Scientist: The target is a bacterial DUF1642 domain-containing protein: MNKKVLIDKQALIDELLKIPGVGSNSDALETIKRFPSYEQQKPVVPQFVAEWFEDNKDALDIAIFIKIRDLDAEEWPHKIDFENWLDVAENKPIETLIRMKDGYEIEKVLKYIVKIGKLYLKEPLGDISNFTILTTWDKKCAYPFSSFHMADIHAAKFEGAVVEVAEG

The starting design is an 82-residue minibinder: SRRRLERELRRLERMYDRYYRLFEKALRFYYRQQRGERVPPYDADDRAIAQMSDDELWEYGIELLTEILELRRAMKRIRAQL

Modelled complex:
């Protein structure tokens, strides 16, 4: 059973109205009504967190965290990335992993490709002063810059355009 | 100094080990209570844990895990200075 209790907004209002004086004071009730319904937002997590979660979710609810203790003994490609994610307190890793049982979204990583006419830049220039480029007609083969600025430099040099793409 | 950092690291390591032992105990009682089994208490920690309801054990486990991750962060910071 999920131990985090979601409060039905109407049920909360109904309980507050039983308190003498609250029902006659519109300011307090109007403030509560303007709060969004308490629906738990789905956590948005990096792909490697989702992969770890899916591999480990069959453990008992809180028992899954014994596997965090055992990370040092595990060999897998995203171990360091996951450990770094755990070390950022703003990620609220315990709360996030627990909430993922009720559903989650995978963080979409934005990339930038360079379109030159009807073709796409296939490789970034190693030397930006060089005008020899490799292109492709296939958008899927275009080089995905992580930086808008770096894509923009290449686009400007060849009178092209930066196109934003989602990589998830 | 280095000696001060080493003493603090050992203190944090002892707290980390203690909180993990408490978490494992809480999990043992939680799992057994879900099956209707009773685990006799062996020490004072077991006696406190055995009196907790399922909801109390869940919240206690979450608090322990939160503290465990904070200790992990603190130990990593000290180790980086040594």
């Amino acid at each position: 059973m999920n131990k985090k209790v979601l409060i039905d907004k109407q049920a909360l209002i109904d309980e507050l109205l039983k308190i003498p004086g609250v029902g006659s004071n519109s300011d307090a009730l109007e403030t509560i009504k303007r709060f969004p319904s308490y629906e738990q937002q789905k956590p948005v997590v990096p792909q490697f967190v989702a992969e770890w979660f899916e591999d480990n979710k069959d453990a008992l609810d809180i028992a899954i965290f014994i596997k965090i203790r055992d990370l040092d003994a595990e060999e897998w490609p995203h171990k360091i990335d996951f450990e770094n994610w755990l070390d950022v307190a703003e990620n609220k890793p315990i709360e996030t992993l627990i909430r993922m049982k009720d559903g989650y979204e995978i963080e979409k990583v934005l990339k930038y490709i360079v379109k030159i006419g009807k073709l796409y830049l296939k490789e970034p220039l190693g030397d930006i002063s060089n005008f020899t480029i490799l292109t492709t007609w296939d958008k899927k083969c275009a080089y995905p810059f992580s930086s808008f600025h770096m894509a923009d430099i290449h686009a400007a040099k060849f009178e092209g355009a930066v196109v934003e793409v989602a990589e998830g | 100094s280095r000696r001060r950092l080493e003493r603090e690291l050992r203190r944090l390591e002892r707290m980390y080990d203690r909180y993990y032992r408490l978490f494992e105990k809480a999990l043992r009682f939680y799992y057994r209570q879900q099956r209707g089994e009773r685990v006799p208490p062996y020490d004072a920690d077991d006696r406190a844990i055995a009196q907790m309801s399922d909801d109390e054990l869940w919240e206690y486990g979450i608090e322990l895990l939160t503290e465990i991750l904070e200790l992990r962060r603190a130990m990593k910071r000290i180790r980086a200075q040594l």

How does it sit on the target?

Colleague: It uses helices 1 and 3. From helix 1, Tyr20 lies against target Arg69, Phe23 and Leu27 against target Ile62 and Ile66, and Tyr31 against target Leu60. From helix 3, Trp58, Ile62, Leu65 and Leu69 cover a largely nonpolar surface that includes target Phe65, Ile94 and Ile98, while binder Arg73 and Lys76 reach target Asp87. All structures and binding effects here come from computation rather than experiment.

Scientist: Gain, loss or no change from Y20E?

Colleague: No change is predicted. Glutamate trades the tyrosine's packing against target Arg69 for a salt bridge to it, and also touches target Phe65. The exchange seems even, and the binder keeps Tyr20.

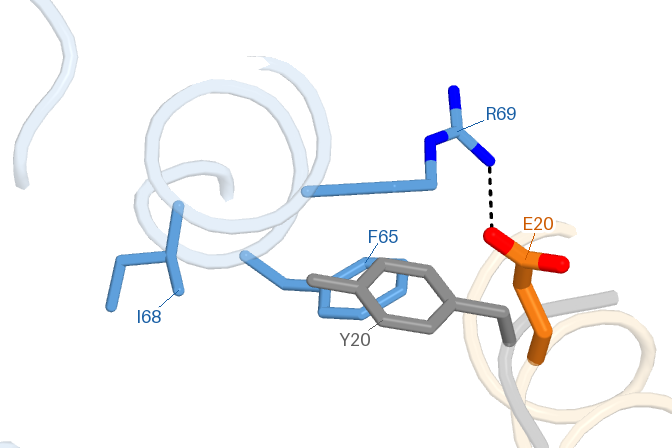
Y20E, with the old side chain gray, the new one orange, and target Phe65, Ile68 and Arg69 blue. Dashes in these pictures mark polar contacts in a single prediction; the text goes by what most predictions agree on, which may be fewer bonds.

Scientist: Compare the L69V variant with the running best: which is predicted to bind more tightly?

Colleague: The running best, still the starting design. Binder Leu69 rests against target Ile94, and the shorter valine may not reach it. The variant cannot be placed reliably, so that is only an inference.

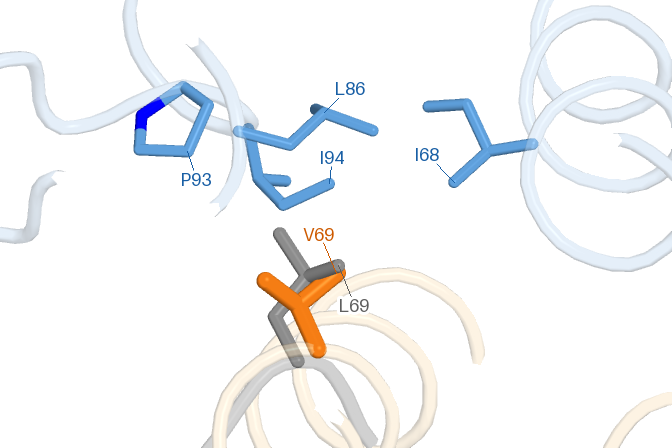
L69V beside target Ile68, Leu86, Pro93 and Ile94.

Scientist: Say we engineer W58T into the binder. Gain, loss, or no real change?

Colleague: A predicted loss. The broad tryptophan ring spans target Asp61, Ile62 and Ile98. With threonine the binder's position is uncertain, probably because so small a side chain leaves that surface uncovered.

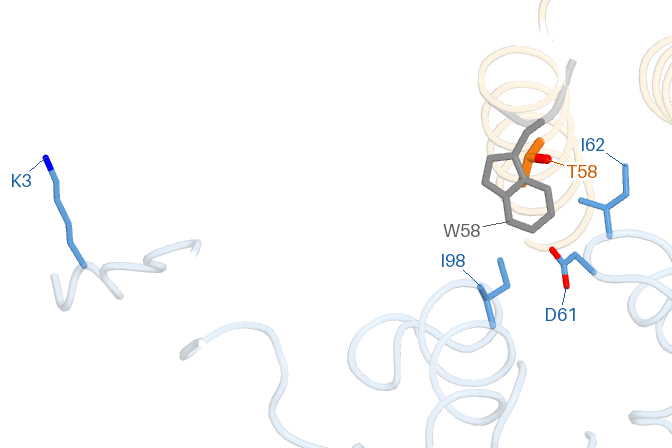
W58T with target Lys3, Asp61, Ile62 and Ile98.

Scientist: Gain, loss or no change from L65A?

Colleague: A large predicted loss. Binder Leu65, in the middle of helix 3, presses against target Phe65, whereas the alanine variant yields no trustworthy arrangement. Trimming leucine to a methyl group likely leaves a hollow in the nonpolar centre of the interface.

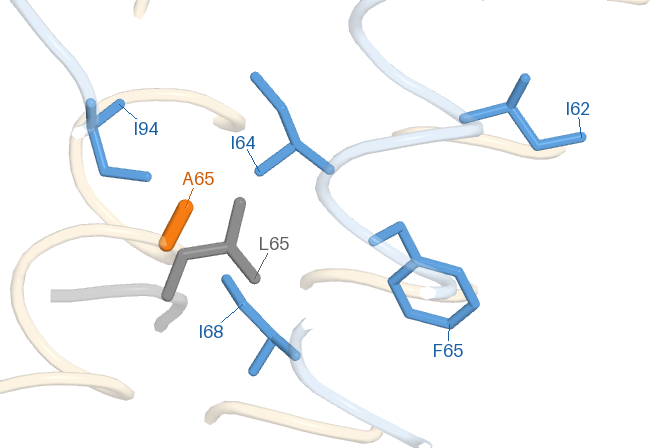
L65A amid target Ile62, Ile64, Phe65, Ile68 and Ile94.

Scientist: Which is expected to bind more tightly, the Y16R variant or the running best?

Colleague: The Y16R variant, which becomes the running best. Neither tyrosine nor arginine holds a steady target contact from this helix 1 position in this comparison, though binder Leu69 gains packing against target Leu86. Direct contacts don't explain the gain.

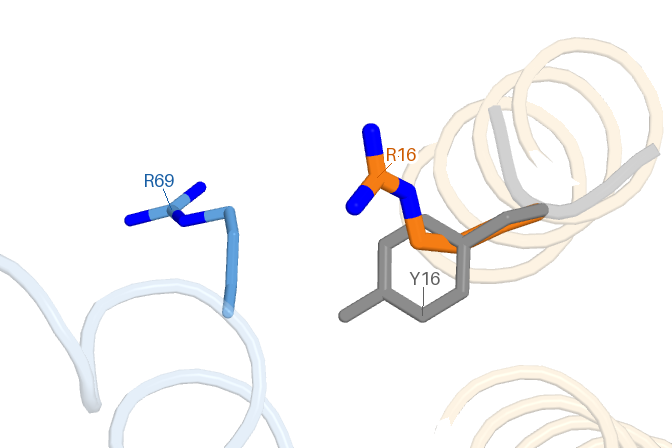
Y16R near target Arg69.

Scientist: Suppose we put F23I into the binder. Gain, loss, or no real change?

Colleague: A computed loss. In the running best, binder Phe23 lies against target Phe65. Isoleucine does too, but binder Leu69 loses its contact with target Leu86. The flat aromatic ring may seat the binder better than a branched side chain.

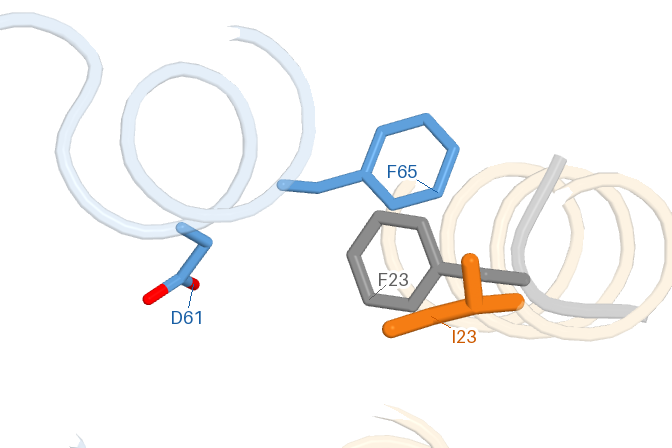
F23I with target Asp61 and Phe65.

Scientist: Gain, loss or no change from Y20F?

Colleague: No change in predicted binding. Phenylalanine keeps the tyrosine's contacts with target Phe65 and Arg69 and adds target Ile68. Elsewhere, binder Tyr31 gains a hydrogen bond to target Asp61, and binder Arg72 meets target Leu71. The hydroxyl seems dispensable, but the edit isn't kept.

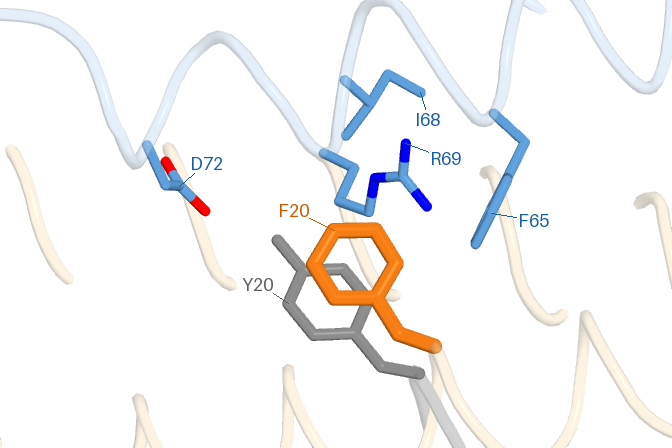
Y20F alongside target Phe65, Ile68, Arg69 and Asp72.

Scientist: Set the T66Q variant against the running best: which has the tighter predicted binding?

Colleague: The T66Q variant, so this edit is carried forward with Y16R. On helix 3, threonine only grazes target Ile94, while glutamine settles against it, plausibly because it is longer. Binder Arg72 also gains packing against target Asp87.

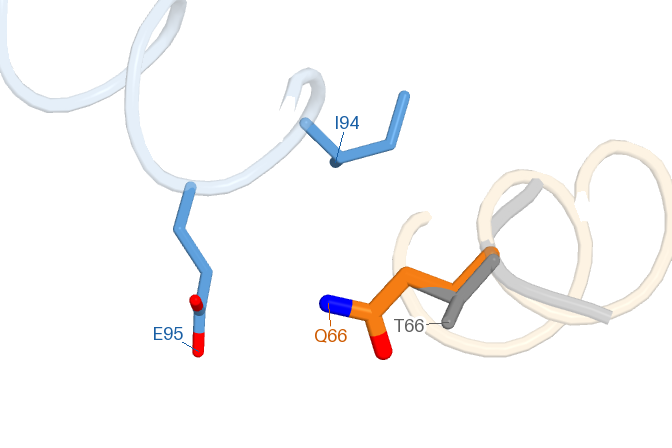
T66Q next to target Ile94 and Glu95.

Scientist: Say we engineer in R72H. Gain, loss, or no real change?

Colleague: No real change is expected, and binder Arg72 stays. From helix 3 it forms salt bridges with target Asp72, Glu83 and Asp87. Histidine instead hydrogen-bonds to both aspartates and touches target Leu71. Binder Trp58 gains packing with target Ile98, while binder Leu69 and Lys76 lose theirs with target Pro93 and Asp87, respectively. These shifts may cancel.

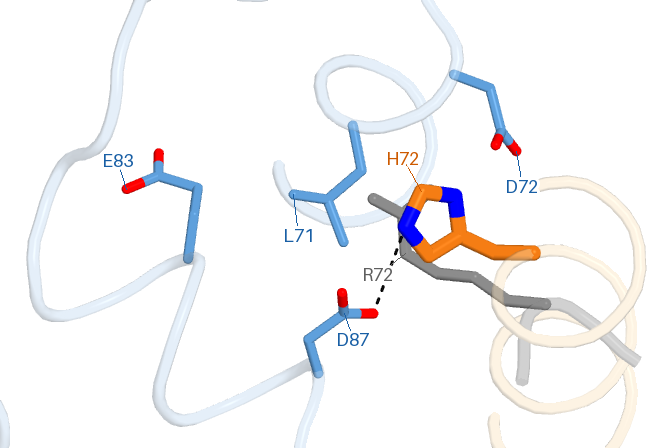
R72H among target Leu71, Asp72, Glu83 and Asp87.

Scientist: Gain, loss or no change from I68A?

Colleague: A modelled loss. Binder Ile68, on helix 3, only brushes the target's own Ile68, and alanine makes no lasting contact. Yet on helix 1, Arg16 loses a salt bridge and Tyr20 a hydrogen bond, both to target Asp72, and Phe23 leaves target Asp61. The isoleucine may therefore brace the binder's helices.

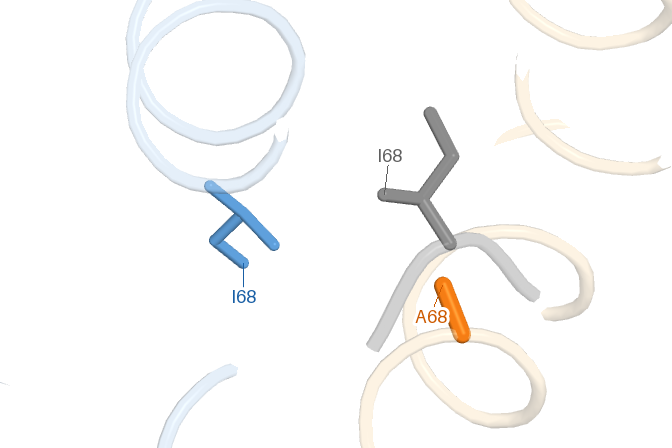
The binder's I68A edit with target Ile68.

Scientist: Compare the R72V variant with the running best: which is modelled to bind more tightly?

Colleague: The R72V variant, now the running best. Valine gives up arginine's salt bridges and nestles against target Leu71 and Asp72. Binder Leu65 exchanges target Ile94 for target Ile68, and binder Leu69 and Lys76 lose the same packing as with histidine. Since histidine also reaches Leu71 without a gain, valine's compact, nonpolar shape may be what helps. Exposed salt bridges often contribute little, because water competes for the charges.

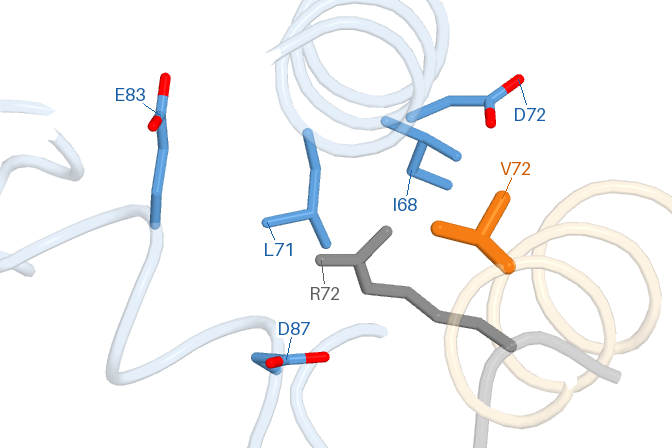
R72V with target Ile68, Leu71, Asp72, Glu83 and Asp87.

Scientist: Suppose we introduce Y19D. Gain, loss, or no real change?

Colleague: No real change is predicted, and the edit is set aside. Neither residue engages the target consistently from this helix 1 position, which probably explains why such different chemistry is tolerated.

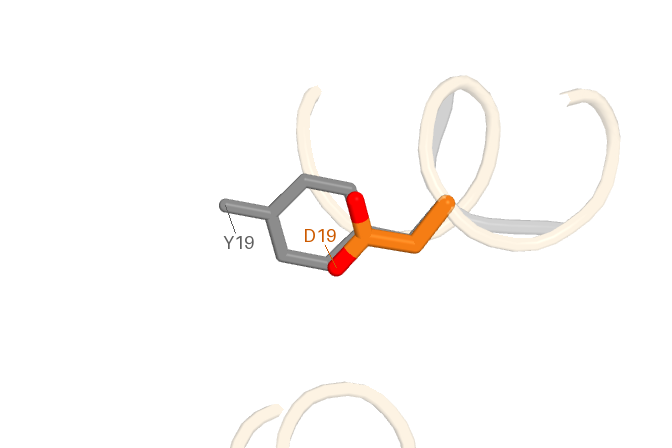
Y19D, with no target residue close enough to be drawn.

Scientist: Gain, loss or no change from R73Q?

Colleague: No computed change, so binder Arg73 remains. Both side chains hydrogen-bond to the backbone of target Leu86 and Asp87, though glutamine drops the contact with target Ala89. Donating hydrogen bonds may matter more here than carrying a charge.

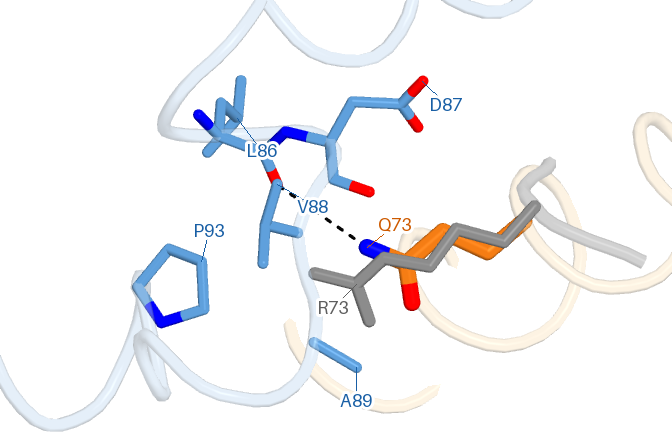
R73Q beside target Leu86, Asp87, Val88, Ala89 and Pro93.

Scientist: Between the Y31R variant and the running best, which is predicted to bind more tightly?

Colleague: Neither; they look equivalent, and binder Tyr31 stays. It hydrogen-bonds to target Asp61 and leans on target Ile62. Arginine loses that packing but forms a salt bridge with the aspartate, which apparently compensates.

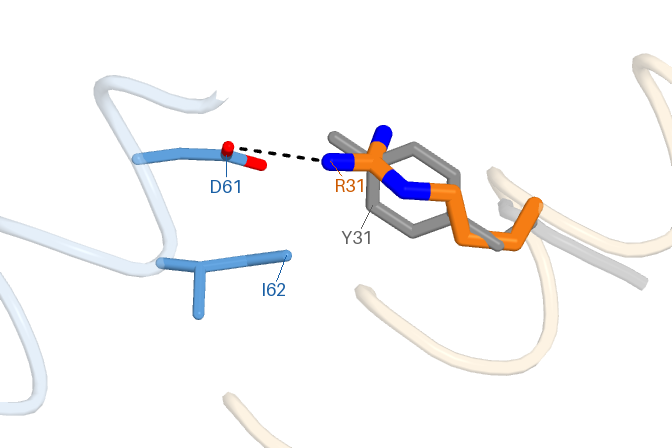
Y31R with target Asp61 and Ile62.

Scientist: Say we engineer Q66F into the binder. Gain, loss, or no real change?

Colleague: No real change in modelled binding, so the binder keeps Gln66. Phenylalanine retains the contact with target Ile94 and adds target Glu95, while binder Ile68 meets target Phe65. Reaching Ile94 seems to count for more than polarity.

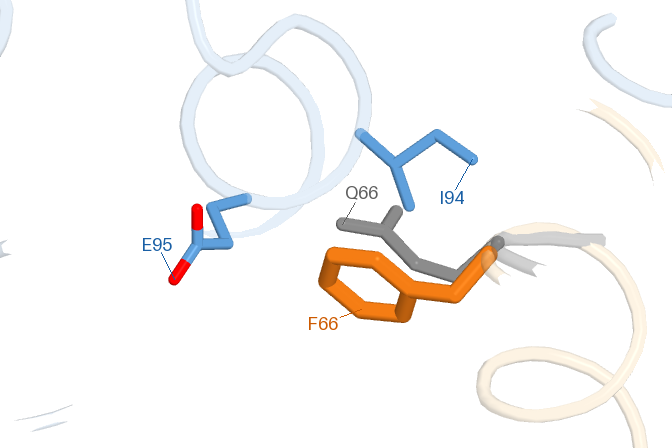
Q66F near target Ile94 and Glu95, with the old binder laid onto the new pose.

Scientist: Gain, loss or no change from E59Q?

Colleague: No change is expected, and the edit is dropped. Binder Glu59, on helix 3, just skims target Lys3, and glutamine finds no regular partner. The charge seems to add little at this edge.

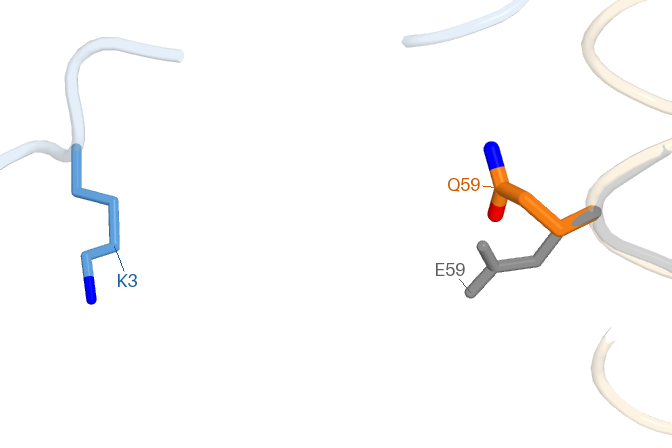
E59Q with target Lys3.

Scientist: Which design is best overall?

Colleague: The one carrying Y16R/T66Q/R72V, with a confidently modelled interface and far better predicted binding than the start: SRRRLERELRRLERMRDRYYRLFEKALRFYYRQQRGERVPPYDADDRAIAQMSDDELWEYGIELLQEILELVRAMKRIRAQL

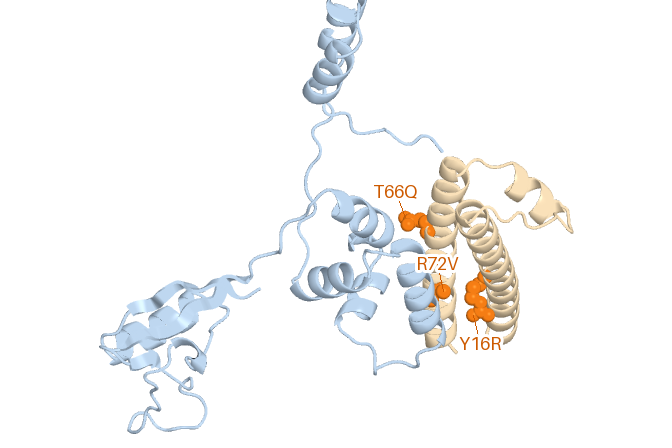
The whole final complex, with the target pale blue, the binder pale orange and the Y16R/T66Q/R72V side chains as orange spheres.

Scientist: What does this target want from a binder?

Colleague: The predictions favor a well-filled nonpolar core. On helix 3, that means Leu65 against target Ile64, Phe65 and Ile68, Leu69 against target Ile68, Leu86 and Ile94, and bulky Trp58 against target Asp61. On helix 1, it means aromatic Phe23 against target Phe65. Beside that core, they favor compact valine at binder position 72 and a side chain at 66 long enough to reach target Ile94.

Polar contacts line the rim: binder Arg16 pairs with target Asp72, binder Lys76 with target Asp87, and hydrogen-bond donors at binder positions 31 and 73 meet target Asp61 and the backbone around target Leu86. Binder positions 19, 20 and 59 tolerate the edits tried. The predictions argue against replacing the ring at binder position 23 with isoleucine, or shrinking binder Trp58, Ile68, Leu69 and, above all, Leu65.